Q: What is the starting design, and how does it sit on its target?

A: It is a nanobody against a cyclic nucleotide-binding domain-containing protein from an Acidobacteriota bacterium. All structures and binding effects here come from computation, not measurement.

Target: MLTVLEKVEILQKVPLFRDVPTESLARIAAIAQEVALEPRKVLYKENAAADTMFVVLEGEISLVANGQERQKLGPHRVAGALALLASTPQPESAVALLPTVALEIDQQEFHDVMADDFNVTRGILRAVIRQMSAESQG

Starting nanobody: EVQLVESGGGLVQPGGSLRLSCVGSGRTDRIYVRGWYRQAPGQEPEFLARIFRTGVTNYADSVKGRFTISRDLAKSTVYLQMDYLKPEDTAVYYCNAVDRKTKEEAWGQGTQVTVSS

Computed backbone of the complex, before any changes:
């Protein structure tokens, strides 16, 4: 079982949380729950409500749309974050390919953290803007 | 390469206990998860338990509460404590490991567990 400090160290490596200060990451770590996922476990389906997101610790998650794998996510990558943040349907299904351990984060609890600590919201906004800027200039 | 060797199997009466060991050697530094499976004659392999490098564990419903996976990192060894054994637990027990980089599985040779009066 991971301590809060160990969860913070993991979250620091996640690109989405790169600009979130360490004390604010502790609030995210506090709502993150460790889950073990069997191979072939469906985490969520394409077009489903965005209720959760998953930070991969070890293993691998496949993102699938229209029957085709779009992306594989390894350690420190996040499944379901953008749809969760925007409260939009999931654009892809997420399926564990290997035995996987992840941090599961509930949408409502995450929105509450964002509402209570603007440094979380600002850090995430900066990460999203940076990603958008890289894609436009690429 | 990772090599895995199981031990600790044998004959035990119903209600008894056994502790299986799985010693790893070679490139164990790349292993992110170790697990136990069993196979009875004429049946498909059945997952029992696994332990991730992080220490997170995961059990099949059929053995939850009776079987416990644990490890000794210094010895590169994973254990399966099996309590309240039933005749239905009779099988060959295998350990495995998954390489983080290649995603390939390594398997031991198996150890026989027989639960009989």
């Amino acid at each position: 079982m991971l301590t809060v400090l160990e969860k913070v160290e993991i979250l620091q490596k996640v690109p989405l949380f790169r600009d979130v200060p360490t004390e604010s990451l502790a609030r995210i770590a506090a709502i993150a729950q460790e889950v073990a996922l069997e191979p072939r476990k469906v985490l969520y389906k394409e077009n489903a409500a965005a209720d959760t997101m998953f930070v991969v610790l070890e293993g691998e998650i496949s993102l699938v749309a229209n029957g085709q794998e779009r992306q594989k996510l390894g350690p420190h990558r996040v499944a379901g974050a953008l749809a969760l943040l925007a409260s939009t349907p999931q654009p892809e299904s997420a399926v564990a390919l290997l035995p996987t351990v992840a941090l599961e984060i509930d949408q409502q609890e995450f929105h509450d953290v964002m509402a209570d600590d603007f440094n979380v919201t600002r850090g995430i906004l900066r990460a999203v803007i940076r990603q958008m800027s890289a894609e436009s200039q690429g | 390469e990772v090599q895995l060797v199981e031990s600790g199997g044998g004959l035990v009466q119903p209600g008894g206990s056994l502790r299986l060991s799985c010693v790893g050697s070679g490139r164990t530094d790349r292993i992110y998860v170790r697990g136990w499976y069993r196979q009875a004659p004429g049946q498909e392999p059945e997952f029992l338990a696994r332990i991730f490098r992080t220490g997170v564990t995961n059990y099949a419903d059929s053995v939850k509460g009776r079987f416990t996976i644990s490890r000794d990192l210094a010895k590169s060894t994973v254990y399966l404590q099996m309590d309240y054994l039933k005749p239905e637990d009779t099988a060959v027990y295998y350990c495995n490991a998954v390489d983080r980089k290649t995603k390939e599985e390594a398997w031991g040779q198996g150890t026989q567990v027989t639960v009989s009066s």

Numbering is sequential along each chain, not by an antibody scheme. In CDR1, Y32 rests against target E58 and G59 and hydrogen-bonds to the target's P99 backbone. In CDR2, F52 covers target P99, T100 and V101, V56 meets target E34 and V101, and N58 meets target A36. R50 forms a salt bridge with target E38, which framework F47 also touches. In CDR3, K103 pairs with target E60 and lies against target L98.

Q: Would V56T+T57K+N58T tighten or loosen the grip on the target?

A: Tighten it, by prediction, so this becomes the running best. T56 trades valine's packing for a hydrogen bond to target E34, a plausible contributor. K57 makes no lasting contact, and T58 only grazes target A36 and E38. No single mutation can take the credit.

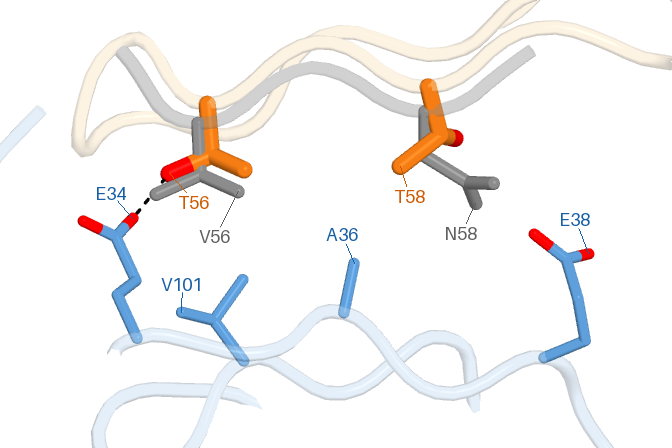
V56T and N58T near target E34, A36, E38 and V101, with old side chains gray, new ones orange and target residues blue. Each close-up shows one of several predicted models, with close polar atoms joined by dashes; the discussion ignores those that don't recur across predictions.

Q: How does R50S look for binding?

A: Promising: predicted binding improves, and S50 is kept. The salt bridge to target E38 goes, as does K103's to target E60, but F47 gains target P39 and K103 gains target G59. The small serine may let the surfaces settle together better than arginine does.

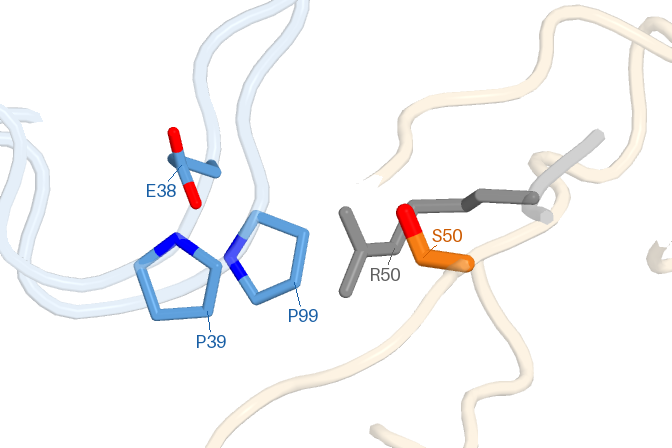
R50S beside target E38, P39 and P99.

Q: Would you expect S50L+F52Y+K103Y to help this binder engage the target?

A: No, it should hinder engagement. L50 presses on target P99, Y52 hydrogen-bonds to the backbone of target L37 and T100, and Y103 to that of target G59. These added contacts don't explain the loss, though leucine may crowd the spot serine opened.

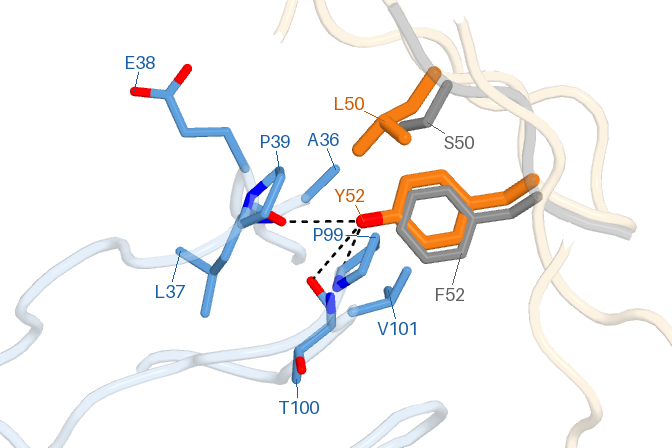
F52Y and S50L among target A36 to P39 and P99 to V101.

Q: Does the S50R+F52Y variant still hold onto the target as well as before?

A: No, it is predicted to hold on less well. R50 regains its salt bridge to target E38, and Y52 bonds to the target's T100 backbone. But the pose shifts, separating V33 from target P99 and F47 from target P39. This fits arginine being too bulky here.

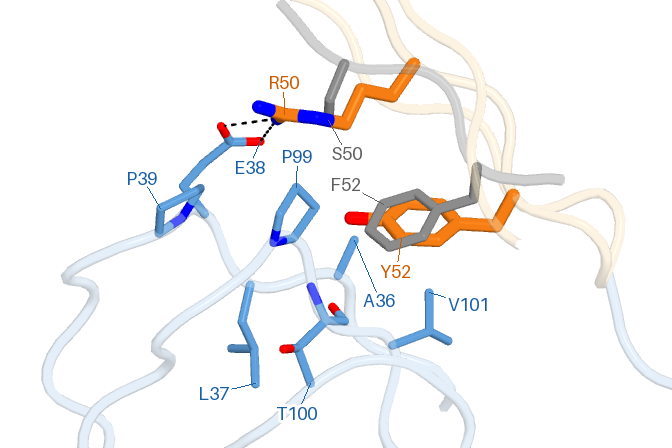
F52Y and S50R with target E38, P39, P99 and T100.

Q: Would Y32F+K103H tighten the grip or loosen it?

A: Loosen it, in the model. F32 still lies against target E58 and G59 but lacks the hydroxyl to bond with the target's P99 backbone. H103 keeps lysine's contacts while giving up most of its positive charge near target E60. Either could matter.

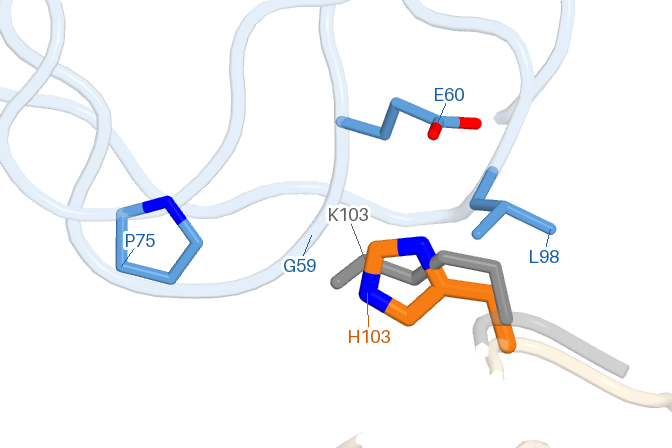
K103H near target G59, E60 and L98.

Q: How does F52Y+T58N+V98I look?

A: Poor; computed binding deteriorates. Y52 again bonds to the target's T100 backbone, and N58 touches target A36 as threonine did. In CDR3, I98 reaches target L98 and P99, but K103 loses target E60 and E105 loses target L98. The larger isoleucine may nudge its loop aside.

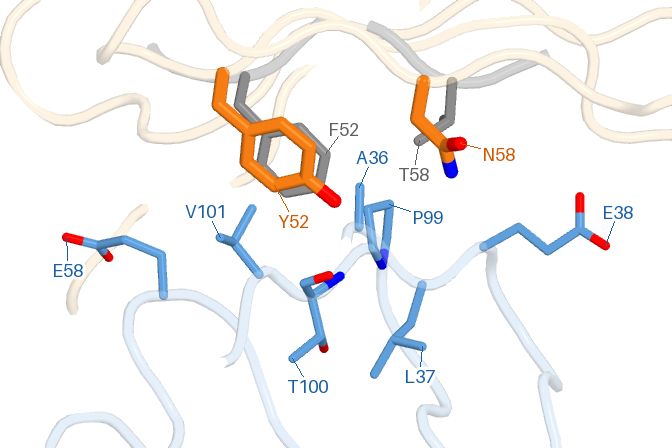
F52Y and T58N by target A36, P99, T100 and V101.

Q: Would you expect Y32R to help engagement?

A: No, it should hinder it severely, and no reliable pose emerges. Arginine might seem suited to target E58, but a flexible, charged chain apparently cannot replace tyrosine's flat ring and backbone hydrogen bond.

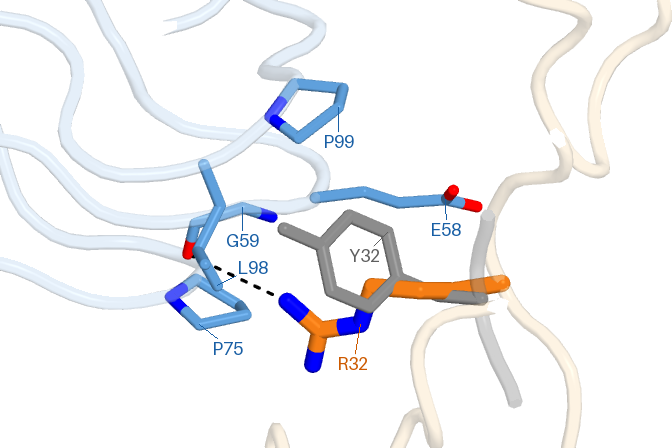
Y32R with target E58, G59 and P99.

Q: Does F52E+T58M hold on as well as the running best?

A: No, predicted binding is far weaker, with no trustworthy placement. Glutamate replaces the ring covering target P99 to V101 with a charge, probably a bad match for that largely nonpolar patch. The longer M58, replacing threonine beside target A36, may contribute.

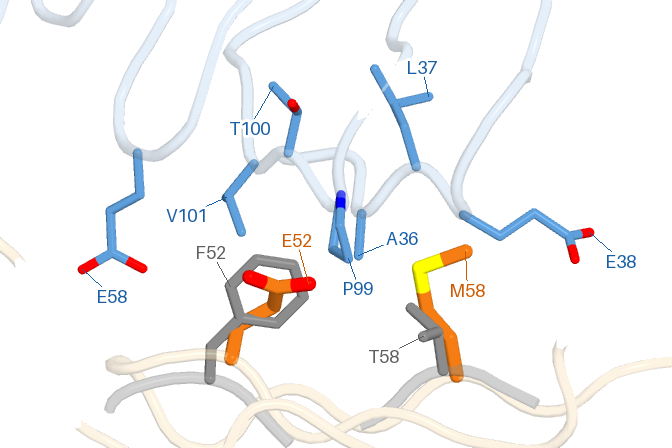
F52E and T58M, laid onto the earlier design's pose, near target A36 and P99 to V101.

Q: Would V33S tighten or loosen the grip?

A: Neither, likely: the prediction is about the same, and V33 stays. Serine touches target P99 just as valine does, suggesting that this position can be small without being hydrophobic.

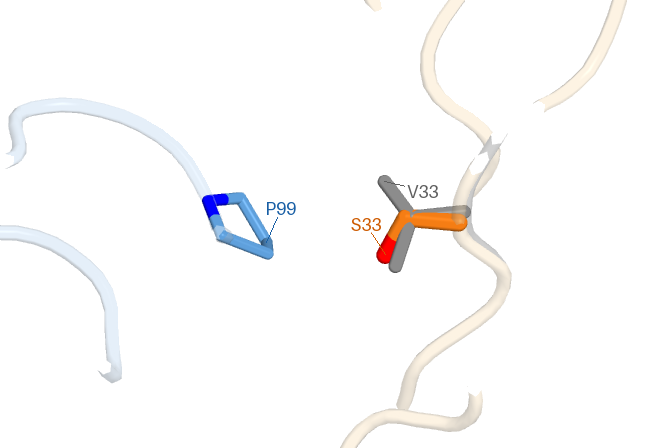
V33S next to target P99.

Q: How does Y32A+V33L+F52Y look for binding?

A: Very poor; predicted binding falls sharply and the pose is uncertain. All three positions border target P99. Removing Y32's ring and hydrogen bond is the likeliest cause, though the other two mutations may add to it.

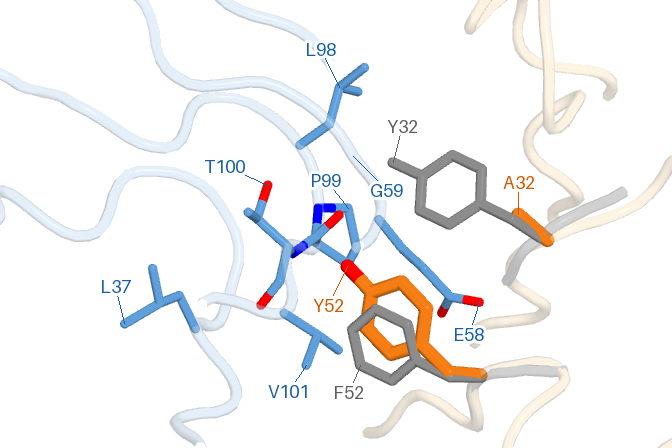
F52Y and Y32A, laid onto the earlier design's pose, around target E58, G59 and P99 to V101.

Q: Would you expect T56I+T58I to help the binder engage?

A: Yes, it should help, and this becomes the running best. T56 only skims target E34 and A36 by this stage, whereas I56 sits against target V101. I58 extends threonine's contact with target A36 to L37 and E38, and S50 settles onto target P99. Branched hydrophobic side chains seem to cover these strands better.

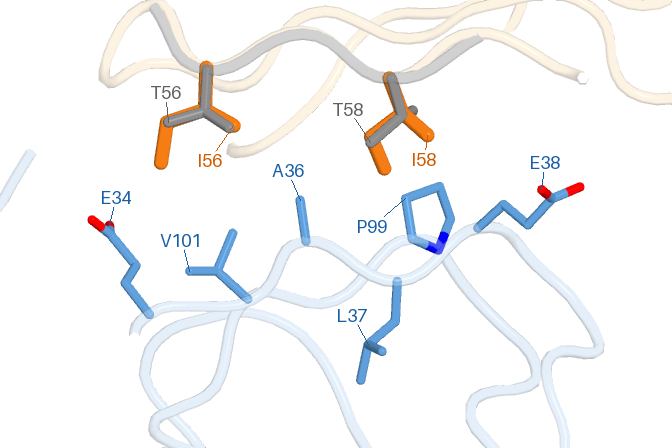
T58I and T56I along target A36, L37, E38 and V101.

Q: Does the Y32T+V33F variant hold on as well as before?

A: No, it is modelled as holding far less well. Both new residues merely brush target E58, and their predecessors' contacts with target P99 vanish. Framework Y37 loses target P39, and I56 loses target V101. A ring at 33 apparently cannot substitute for one at 32.

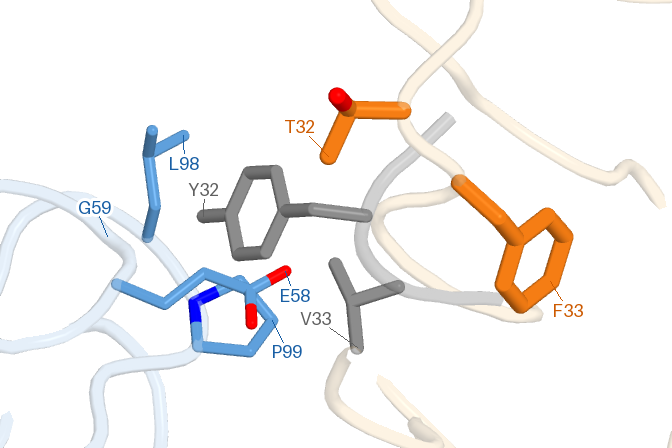
Y32T and V33F near target E58, G59 and P99.

Q: Would V33F+S50W+E105A tighten or loosen the grip?

A: Loosen it greatly, the prediction says. F33 keeps target P99, and W50 spreads across target A36 to E38, P99 and T100. But the pose moves, pulling Y32 off target E58 and G59, and A105 loses glutamate's contact with target L98. Tryptophan may act as a wedge.

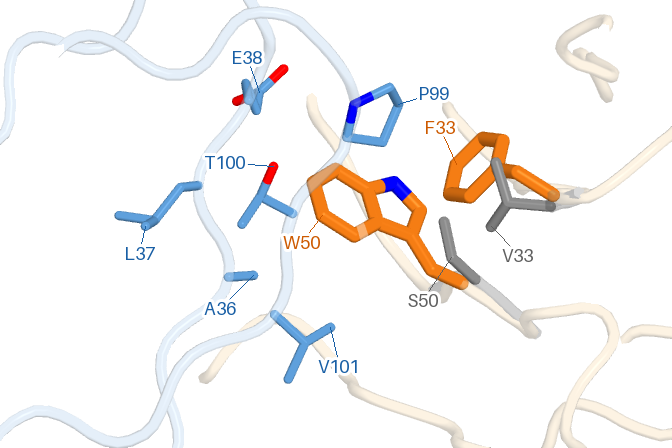
S50W and V33F, with the old binder laid onto the new pose, by target A36 to E38, P99 and T100.

Q: How does I56D+V98I+E105R look?

A: Very poor; computed binding drops steeply. D56 gives up target V101 and puts a negative charge beside target E34, probably causing repulsion. I98 gains packing against target L98 and P99, but R105 hardly reaches the target L98 that glutamate rested on.

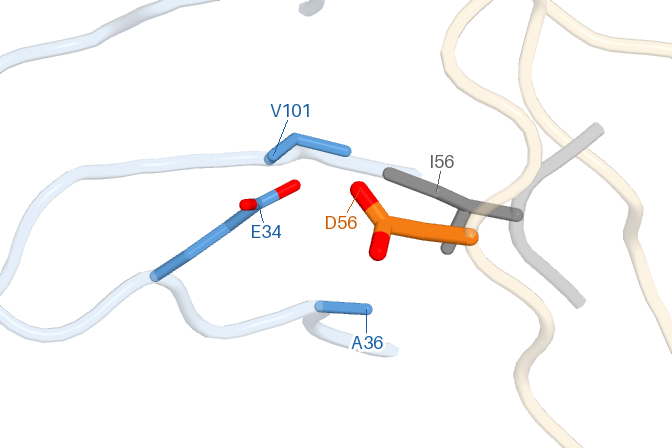
I56D near target E34, A36 and V101.

Q: Would you expect I56L+K103E to help?

A: No, it should hinder engagement. L56 keeps target V101 and adds target A36, while E103 loses target G59 and brings like charge close to target E60. That charge reversal is the stronger suspect, though it is not tested alone.

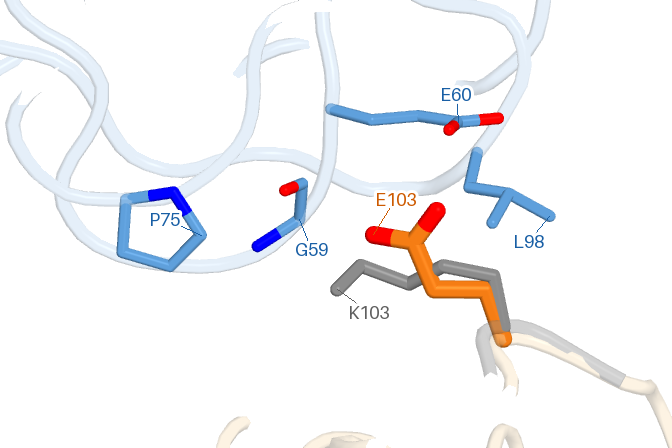
K103E beside target G59, E60 and L98.

Q: Does Y32A alone hold on as well as the running best?

A: No, its predicted hold is much weaker. Alanine keeps none of tyrosine's contacts. V33 also leaves target P99 and binder R100 leaves target E58, suggesting that Y32 positions its neighbours too.

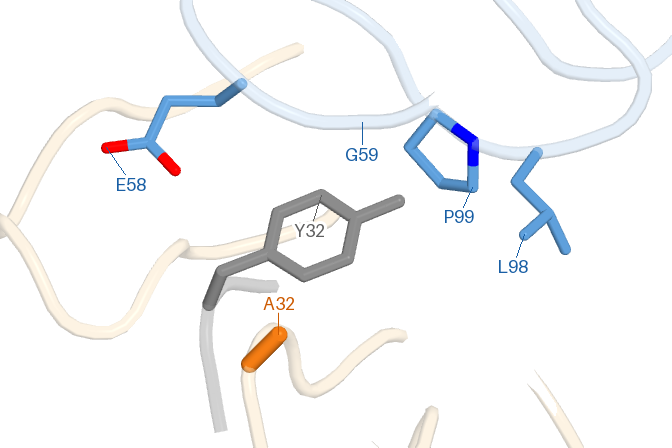
Y32A with target E58, G59 and P99.

Q: Would I58L+V98D tighten or loosen the grip?

A: Loosen it substantially, in the model. L58 keeps isoleucine's contacts and adds target P99, while D98, like valine, scarcely meets target L98. Yet Y32 loses its packing and hydrogen bond. The local contacts don't reveal which mutation dislodges it.

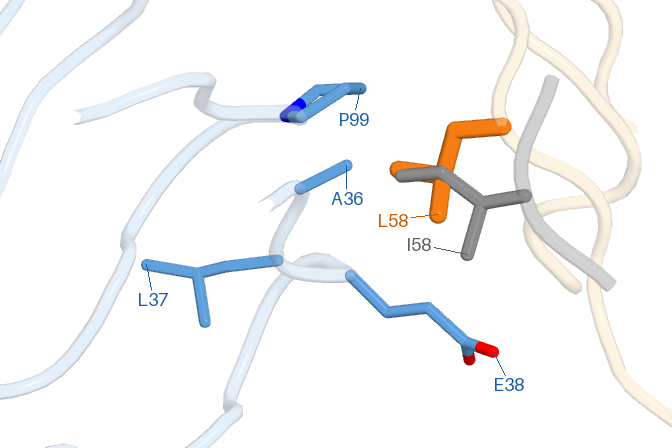
I58L by target A36, L37, E38 and P99.

Q: How does Y32R look now that I56 and I58 are in place?

A: Very poor; predicted binding is far worse. R32 does form a salt bridge with target E58, but tyrosine's bond to target P99 is gone, and I58 slips off target L37 and E38. Charge pairing apparently cannot make up for the lost fit.

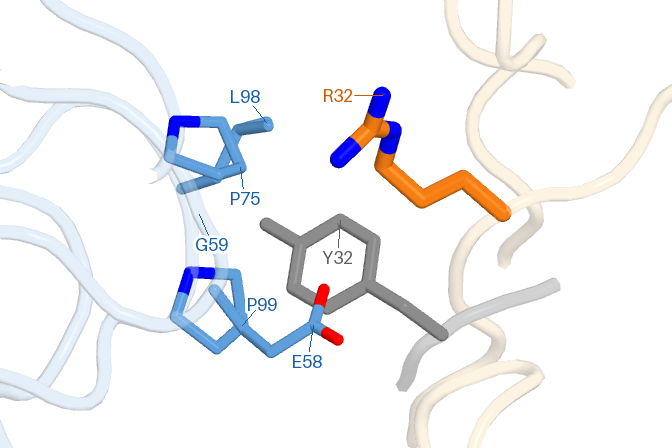
Y32R near target E58, G59, L98 and P99.

Q: Which design comes out best overall?

A: The one carrying R50S+V56I+T57K+N58I relative to the start. It is predicted to bind far better than the starting design, with a confidently modelled interface.

Final nanobody: EVQLVESGGGLVQPGGSLRLSCVGSGRTDRIYVRGWYRQAPGQEPEFLASIFRTGIKIYADSVKGRFTISRDLAKSTVYLQMDYLKPEDTAVYYCNAVDRKTKEEAWGQGTQVTVSS

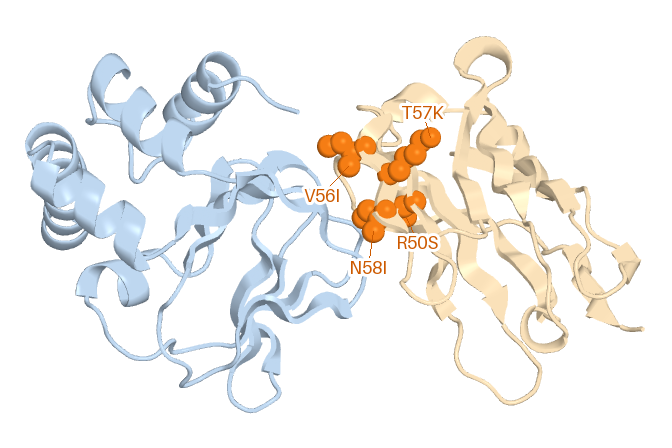
The final complex, with the target pale blue, the binder pale orange and side chains that differ from the start as orange spheres.

Q: What does this target want from a binder?

A: The predictions favor a close fit around target P99. Tyrosine at binder position 32 has the clearest support, with its ring against target E58 and G59 and its hydrogen bond to the target's P99 backbone. Phenylalanine at 52 covers target P99 to V101; every variant with tyrosine there fares worse, though always alongside other mutations.

Small side chains are favored between these rings: serine at 50, and valine or serine at 33. Isoleucines at 56 and 58, supported as a pair, cover target V101 and A36 to E38. Framework Y37 and F47 meet target P39, while in CDR3, R100 pairs with target E58, K103 lies by target E60, and E105 rests on target L98.

The predictions argue against replacing Y32, adding bulk at 33 or 50, and placing acidic residues at 52, 56 or 103. Extra salt bridges and hydrogen bonds do not appear worth disturbing that fit.